# Fitting a minibinder to a phage recombinase

How does a protein grip a surface that offers so few large side chains? Our target is a predicted phage recombinase of the RecA/RadA family, from Pseudomonas, and the site consists largely of loops rich in glycine, alanine and valine. A binder has to work mostly with small nonpolar groups and exposed backbone.

Here is the target: MATNYIEDGESLTLIAPAGGVVSGVPLAINTLMVVPLTTAAEGETFAGKPNGVWKLGCTAGLKAGVKVSLKAGALVADGTASSVPFGKLTADEAGGYAPALLIQQ

And here is the starting design, a helical minibinder of 77 residues: SRRRRRRILRALEKLLEIVRGKYDNVYDYVEWFYDLVEEGIATPAIIRNARRILRAFYRMVDREVKRRIAELIRALA

A model of the two together, with the target as the first chain:
């Protein structure tokens, strides 16, 4: 076993920024996009997923397979100003929500 | 409810003003929610989810921001 191995990377142990993190609400740590599994206050550790399919708020009309970005915890068309790449939709937006596969850029 | 929408937008503006540069994740969420409300496309599901997220933020911010979040939650009721 390599002596520099830490963990499988399926779930990350991270530190919550100012304002904390909310379970299921994605955030970017610089370019690392994660979805918290737990709610945690600033300075507390939390478990964050760097992958997976997540049901998130989504702008109307986006279709399965399109590239999406995150703006304020919701999915928007890729290239939207002040957004961070998230991944791709796995199904069409419906009722203001869509499932999205988190794909690190 | 145009009157309710205006009340919500005013509460959102007050919250944005005090979290800017202080709580970036709160600011980003509230700014996006403001845009949805202003455009008239904040669905009941989006509003219900916003209340849940705002209540979580409420527990994690300072006293002045807590008051503004509480005001916003009341406006969303």

All the structures and binding outcomes we discuss are computed predictions, and none is a laboratory measurement.

At the outset, the binder's helix 2 reaches the target's Gly20, Ala72 and Ala74, while helix 3 lies across the target's Val22, Val25 and Thr39. Each candidate is made from the best design so far, which we call the template, and is compared with it.

## 1. F57Y

We begin on helix 3, where the binder's Phe57 rests against the target's Val22. With tyrosine there, predicted affinity rises, and this candidate becomes the template. The ring still meets Val22, and the binder's Met60 gains contact with the target's Ala40. The added hydroxyl has no evident partner, so the benefit may come from a small adjustment in packing.

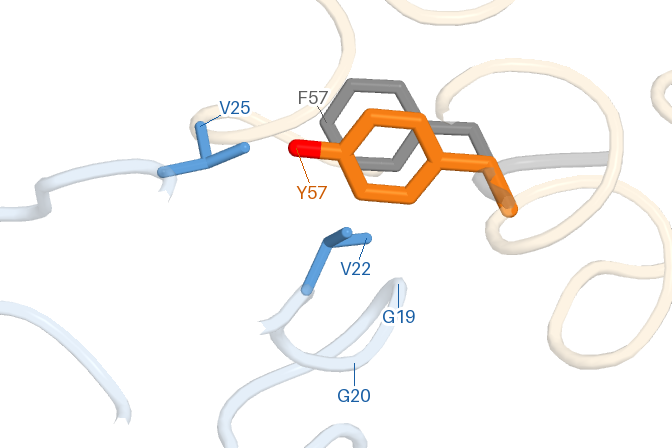
F57Y near the target's Val22 and Val25, with the old side chain gray, the new one orange and target residues blue. Throughout, dashed lines are the polar contacts of just the one model drawn; a bond that most other predictions lack is treated as absent in the text.

## 2. Y57S

Now the same tyrosine, lying against the target's Val22, becomes serine. The candidate ranks far lower, and we keep Tyr57. No reliable bound arrangement emerges, so we can only infer that serine is too small and polar to cover the valine.

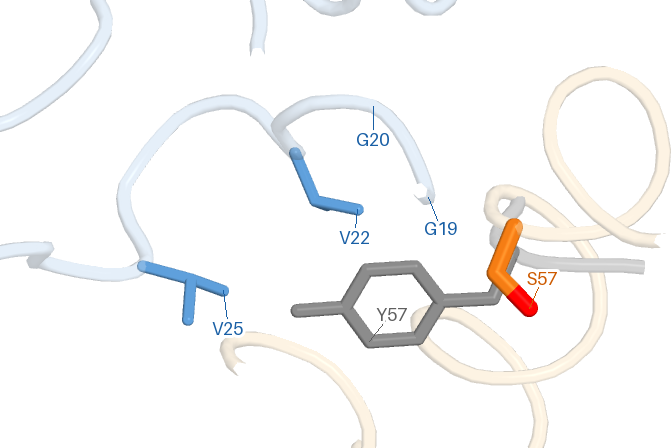
Y57S laid onto the earlier design's pose, near the target's Gly19, Gly20, Val22 and Val25.

## 3. W32D and R63D

Two binder residues become aspartate: Trp32 on helix 2, which covers the target's Ala72, Gly73 and Ala74, and Arg63 on helix 4, which has no lasting target contact. This candidate is predicted to bind much more tightly, and both replacements carry forward.

The binder shifts. Asp32 sits against the target's Lys71 and Ala72, while Asp63 remains without a steady partner. The binder's Asn25 now touches the target's Pro17 and forms a backbone-to-backbone hydrogen bond with Ala18. Its Val26 reaches the target's Gly19, although its Met60 leaves Ala40. A smaller, negative side chain near a lysine may let the binder settle better, but we cannot credit either replacement separately.

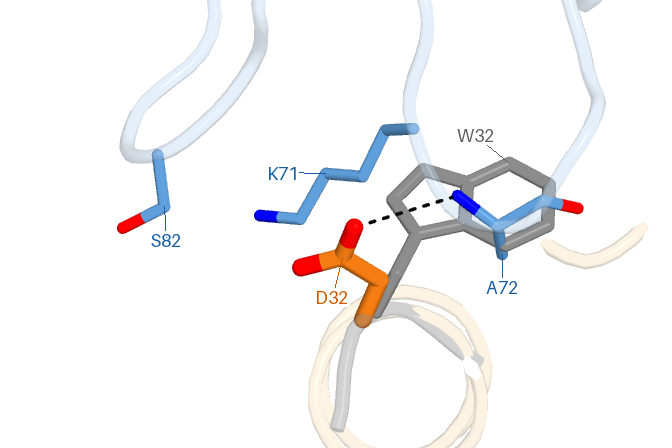
W32D beside the target's Lys71, Ala72 and Ser82, with the old binder laid onto the new pose.

## 4. L36F

One turn along helix 2, Leu36 touches the target's Lys71 and Ala72. Replacing it with phenylalanine gives a candidate that is inferior by the score, so leucine stays. The ring keeps those partners and reaches the target's Val76, but the binder's Phe33 loses Ala72. The extra bulk may displace its neighbor.

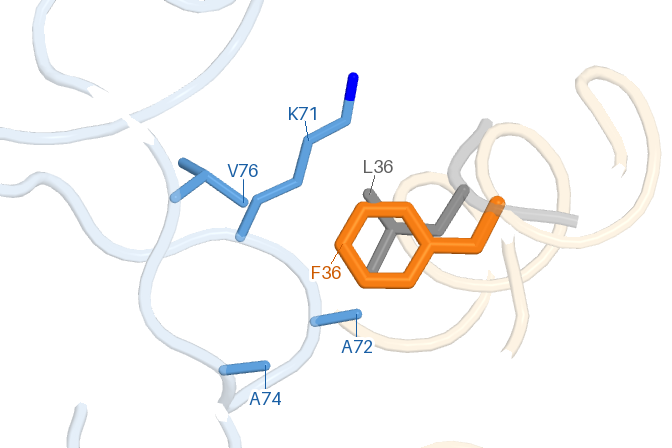
L36F with the target's Lys71, Ala72, Ala74 and Val76.

## 5. N25S

Near the start of helix 2, Asn25 touches the target's Pro17 and hydrogen-bonds to the backbone of Ala18 and Gly20. With serine in its place, the candidate ranks higher and becomes the template.

Ser25 gives up Pro17 but keeps the backbone pairing with Ala18, rests against Gly19, and hydrogen-bonds to the main chain of Ala18, Gly19 and Gly20. Glycine leaves its backbone accessible, and a short hydroxyl-bearing side chain probably fits this loop more closely than a longer amide.

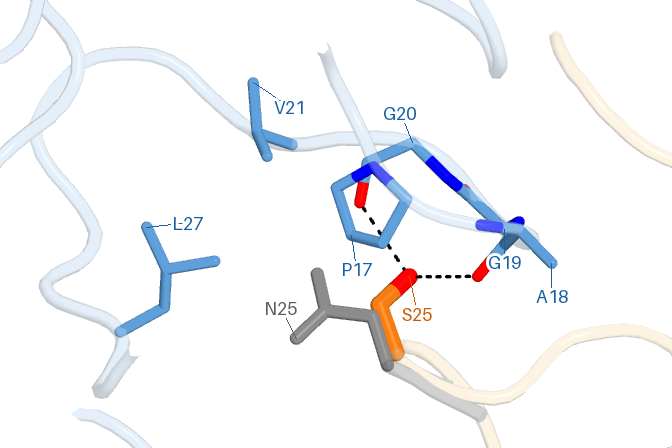
N25S beside the target's loop from Pro17 to Val21.

## 6. I41L

Ile41, in a binder loop, only grazes the target's Thr59. Exchanging it for leucine leaves predicted affinity about level, and the template stands. Leucine makes the same glancing contact, so branching probably matters little at this edge.

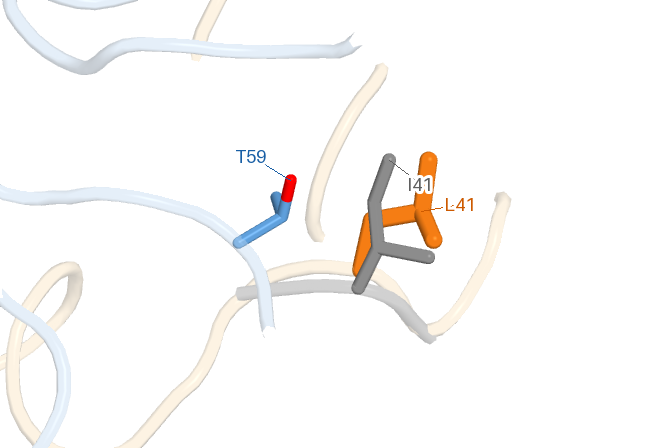
I41L near the target's Thr59.

## 7. A56Q and Y57R

On helix 3, Ala56 and Tyr57 both touch the target's Val22, and they become glutamine and arginine. Predicted affinity falls sharply, and neither is kept. Both new residues still meet Val22, and Arg57 even hydrogen-bonds to the target's backbone at Gly19 and Gly20. Those bonds may not repay the cost of drawing a charge out of water beside a valine, though this pair alone cannot tell us which replacement is responsible.

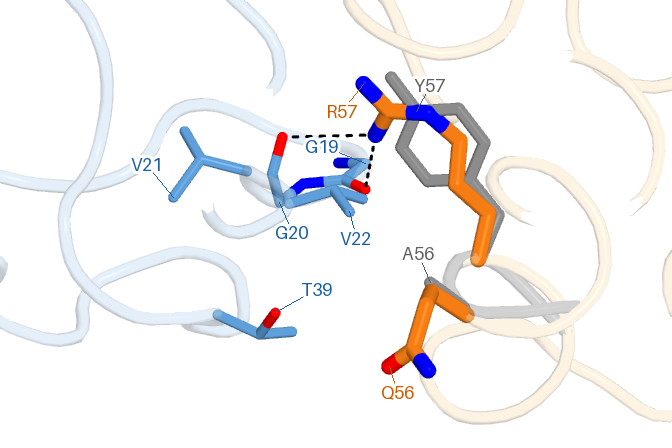
A56Q and Y57R with the target's Gly19, Gly20, Val22 and Thr39.

## 8. F33Y

Phe33 on helix 2, seen against the target's Ala72, becomes tyrosine. The result is far inferior by the score, and phenylalanine remains. Tyr33 also touches Ala72, so the contacts do not explain the drop. Perhaps the hydroxyl lands where it lacks room or a hydrogen-bond partner.

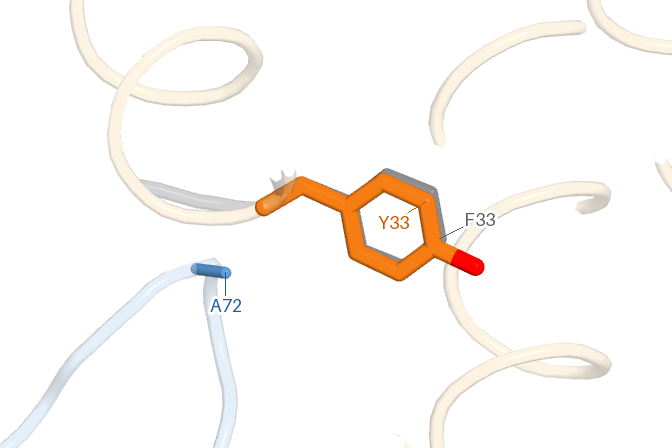
F33Y beside the target's Ala72.

## 9. A45V and A56V

Two alanines on helix 3 become valine: Ala45, against the target's Gly96 and Tyr97, and Ala56, against its Val22. Predicted affinity rises, and the pair enters the template.

Val45 keeps the same partners, while Val56 adds the target's Thr39. Elsewhere, the binder's Ser25 loses its packing against the target's Gly19. Slightly larger nonpolar groups plausibly fill space at the interface, but either valine, or both, could supply the gain.

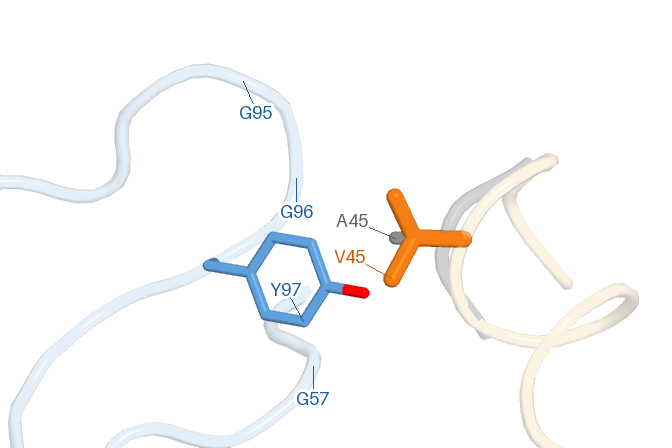
A45V with the target's Gly57, Gly95, Gly96 and Tyr97.

## 10. I53L

In the middle of helix 3, Ile53 leans on the target's Val25. The leucine version is predicted to bind more weakly and is set aside. Leu53 touches both Val22 and Val25, and the binder's Asp24 and Ser25 gain contacts with the target's Ala18 and Gly19, respectively. However, the binder's Val56 loses the target's Thr39. Isoleucine's shape may seat the helix better, despite leucine's wider reach.

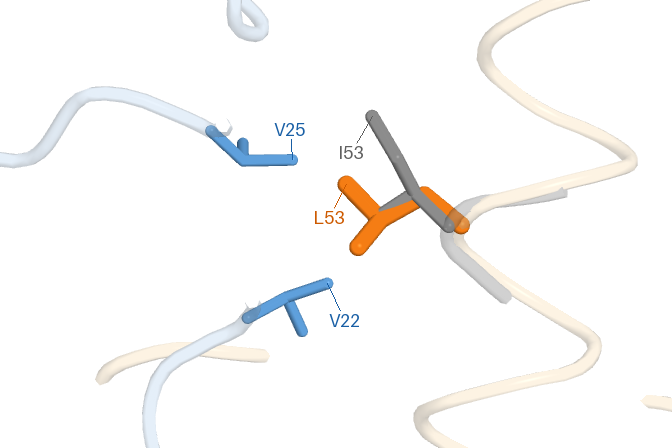
I53L beside the target's Val22 and Val25.

## 11. R48V

Arg48 on helix 3 just brushes the target's Tyr97. With valine here, the candidate ranks about the same, and arginine stays. Val48 has no persistent target contact, while the binder's Ser25 again rests on the target's Gly19. Position 48 seems to contribute little.

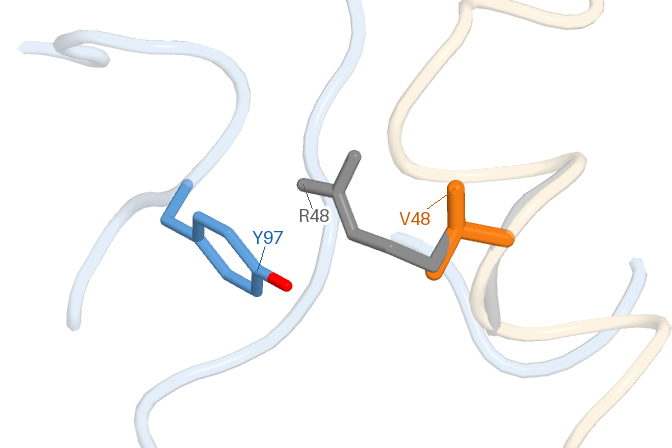
R48V near the target's Tyr97.

## 12. D35W

Asp35 on helix 2 lies against the target's Lys71 and forms a salt bridge with it. When it becomes tryptophan, predicted affinity hardly moves, so the template is unchanged.

The indole touches the target's Lys71, Thr80 and Ala81, and the binder's Asp32 takes over the salt bridge. Meanwhile, the target's Ala72 loses its hydrogen bond with Asp32 and its contact with the binder's Leu36. The gains and losses appear to cancel.

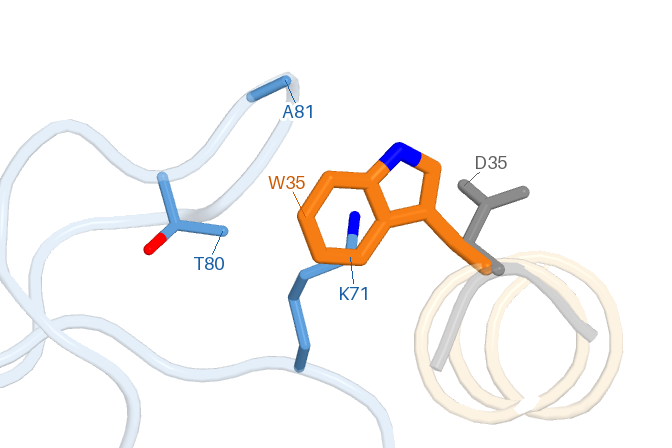
D35W with the target's Lys71, Thr80 and Ala81.

## 13. D32N and V45A

The binder's Asp32, which touches the target's Lys71 and Ala72 and hydrogen-bonds to the latter's backbone, becomes asparagine. Its Val45, against the target's Gly96 and Tyr97, returns to alanine. The candidate ranks lower, and we keep neither replacement.

Both positions retain their neighbors, but that hydrogen bond disappears and the binder's Leu36 leaves Ala72. Its Ser25 gains packing and a hydrogen bond at the target's Gly19. The cost could lie in the lost carboxylate, the smaller side chain at 45, or both.

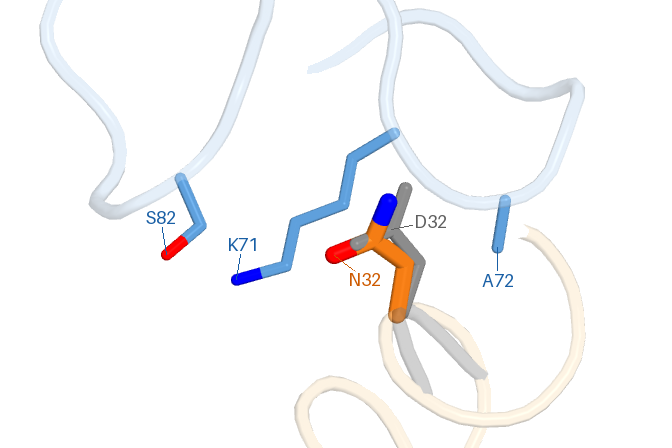
D32N beside the target's Lys71, Ala72 and Ser82.

## 14. V56Q

Val56 on helix 3 spans the target's Val22 and Thr39. Glutamine here is about equal by the score, and valine stays. Gln56 keeps Val22 and loses Thr39, suggesting that the latter contact is dispensable. This tolerance also points to Arg57 as the likelier problem in candidate 7, although the template has changed since then.

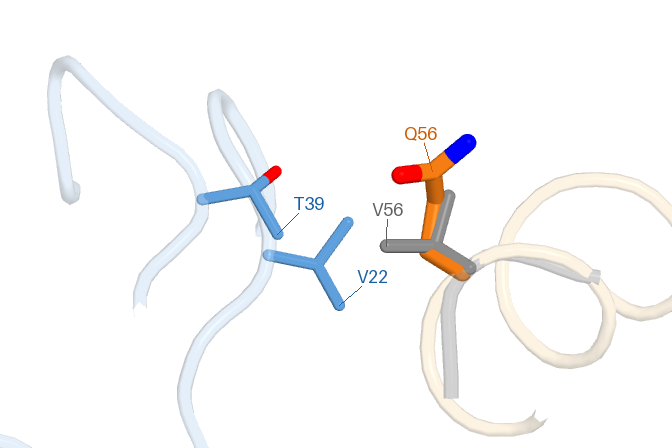
V56Q with the target's Val22 and Thr39.

## 15. Y29D and D32L

On helix 2, Tyr29, which touches the target's Ala72, becomes aspartate. Asp32, which meets the target's Lys71 and hydrogen-bonds to Ala72, becomes leucine. Predicted affinity falls steeply, and the template stands. The binder cannot be placed with any certainty. Putting a charge where a ring sat and removing a polar contact are both plausible causes.

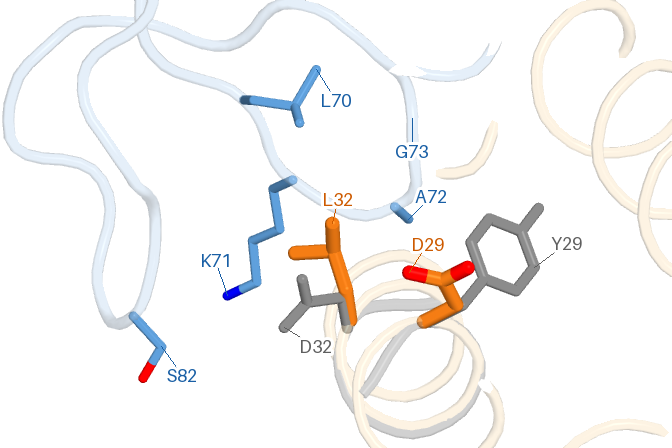
Y29D and D32L laid onto the earlier design's pose, near the target's Leu70 to Gly73 and Ser82.

## 16. V56K

We return to the binder's Val56, against the target's Val22 and Thr39, this time with lysine. The ranking is essentially unchanged, as is the template. Like glutamine, lysine retains only Val22. Its methylene groups may supply that contact while the charged tip stays in water.

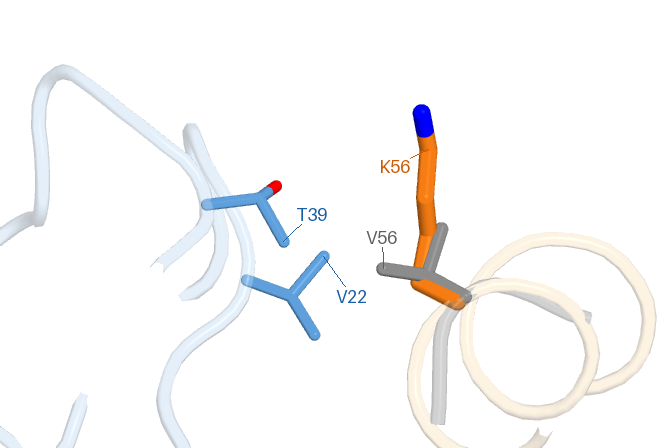
V56K beside the target's Val22 and Thr39.

## 17. Y23N and L36D

Tyr23, in a binder loop against the target's Gly19, becomes asparagine, and Leu36, on helix 2 against the target's Lys71 and Ala72, becomes aspartate. This candidate is predicted to bind far more weakly and is dropped. There is no dependable complex to inspect. Losing nonpolar surface at separate parts of the interface may be the cause, but we cannot apportion it.

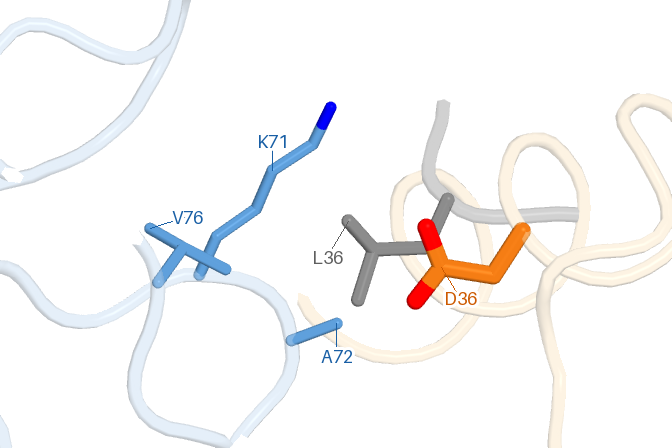
L36D with the target's Lys71, Ala72 and Val76.

## 18. Y29F

Tyr29 on helix 2, resting on the target's Ala72, loses its hydroxyl to become phenylalanine. Predicted affinity holds about steady, and tyrosine is retained. Phe29 still meets Ala72, joined by the binder's Phe33, while its Asp32 loses the hydrogen bond there and its Leu36 loses contact. The ring alone seems sufficient.

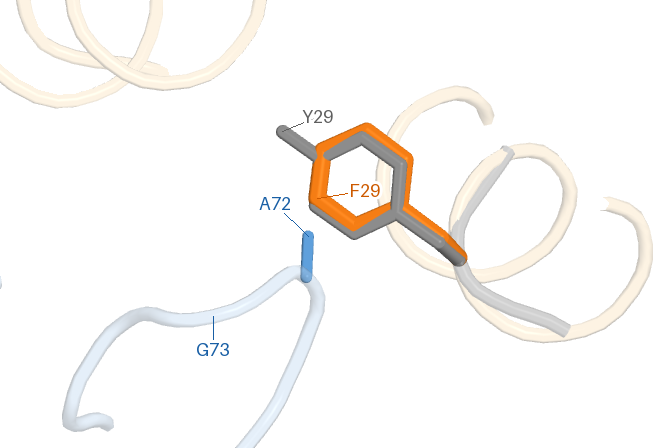
Y29F near the target's Ala72 and Gly73.

## 19. Y57L

Tyr57 on helix 3, covering the target's Val22, becomes leucine. The candidate ranks about level with the template, which we keep. Leu57 maintains the Val22 contact, and the binder's Tyr23 picks up the target's Ala18. This position apparently needs nonpolar bulk without requiring a ring, though that does not explain tyrosine's advantage over phenylalanine.

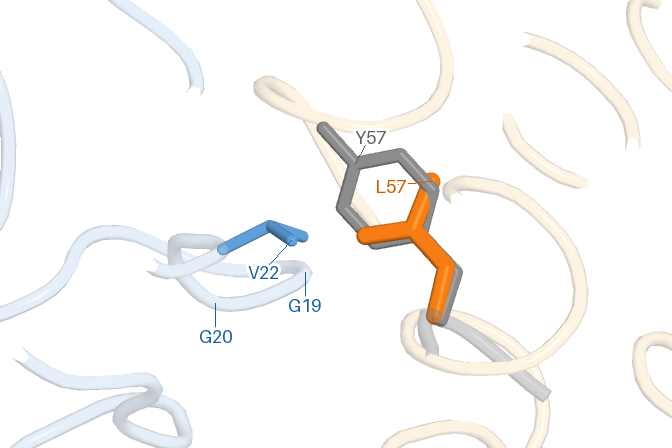
Y57L with the target's Gly19, Gly20 and Val22.

## What this target wants from a binder

The best design overall is candidate 9, which carries N25S, W32D, A45V, A56V, F57Y and R63D. It ranks far higher than the start, and its interface is predicted with confidence.

Its sequence is: SRRRRRRILRALEKLLEIVRGKYDSVYDYVEDFYDLVEEGIATPVIIRNARRILRVYYRMVDDEVKRRIAELIRALA

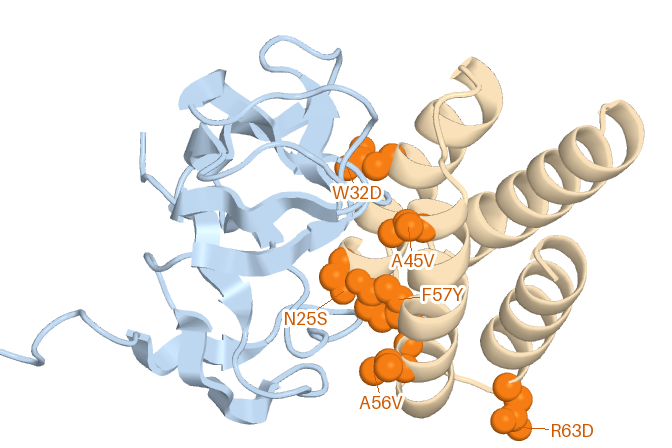
The whole final complex, with the target pale blue, the binder pale orange and side chains that differ from the start as orange spheres.

At the target's loop from Ala18 to Gly20, the predictions favor close recognition of the backbone. The binder's Asp24 and Ser25 pair their main chains with Ala18, the small serine adds hydrogen bonds, and the binder's Tyr23 and Val26 lie against Gly19.

Around the target's Lys71 and Ala72, they favor a mixed face on helix 2, with an aromatic ring at 29, phenylalanine at 33 and leucine at 36. Aspartate at 32 belongs to the higher-ranking designs, although it is never changed alone. The salt bridge from Asp35 can be traded for other contacts.

Along helix 3, they favor nonpolar cover: isoleucine at 53 over the target's Val25, and tyrosine or leucine at 57 over its Val22. Valine at 45 may help beside the target's Gly96 and Tyr97. The binder's Ile46 and Met60 also sit in the interface but remain untested, while positions 41, 48 and 56 tolerate the single replacements tried.

The predictions argue against serine and probably arginine at binder position 57, tyrosine at 33, phenylalanine at 36 and leucine at 53. They also strongly disfavor the pairs Y29D with D32L and Y23N with L36D. Several lower-ranking candidates gain new contacts, so on this surface the predictions seem to reward a side chain's fit more than its reach.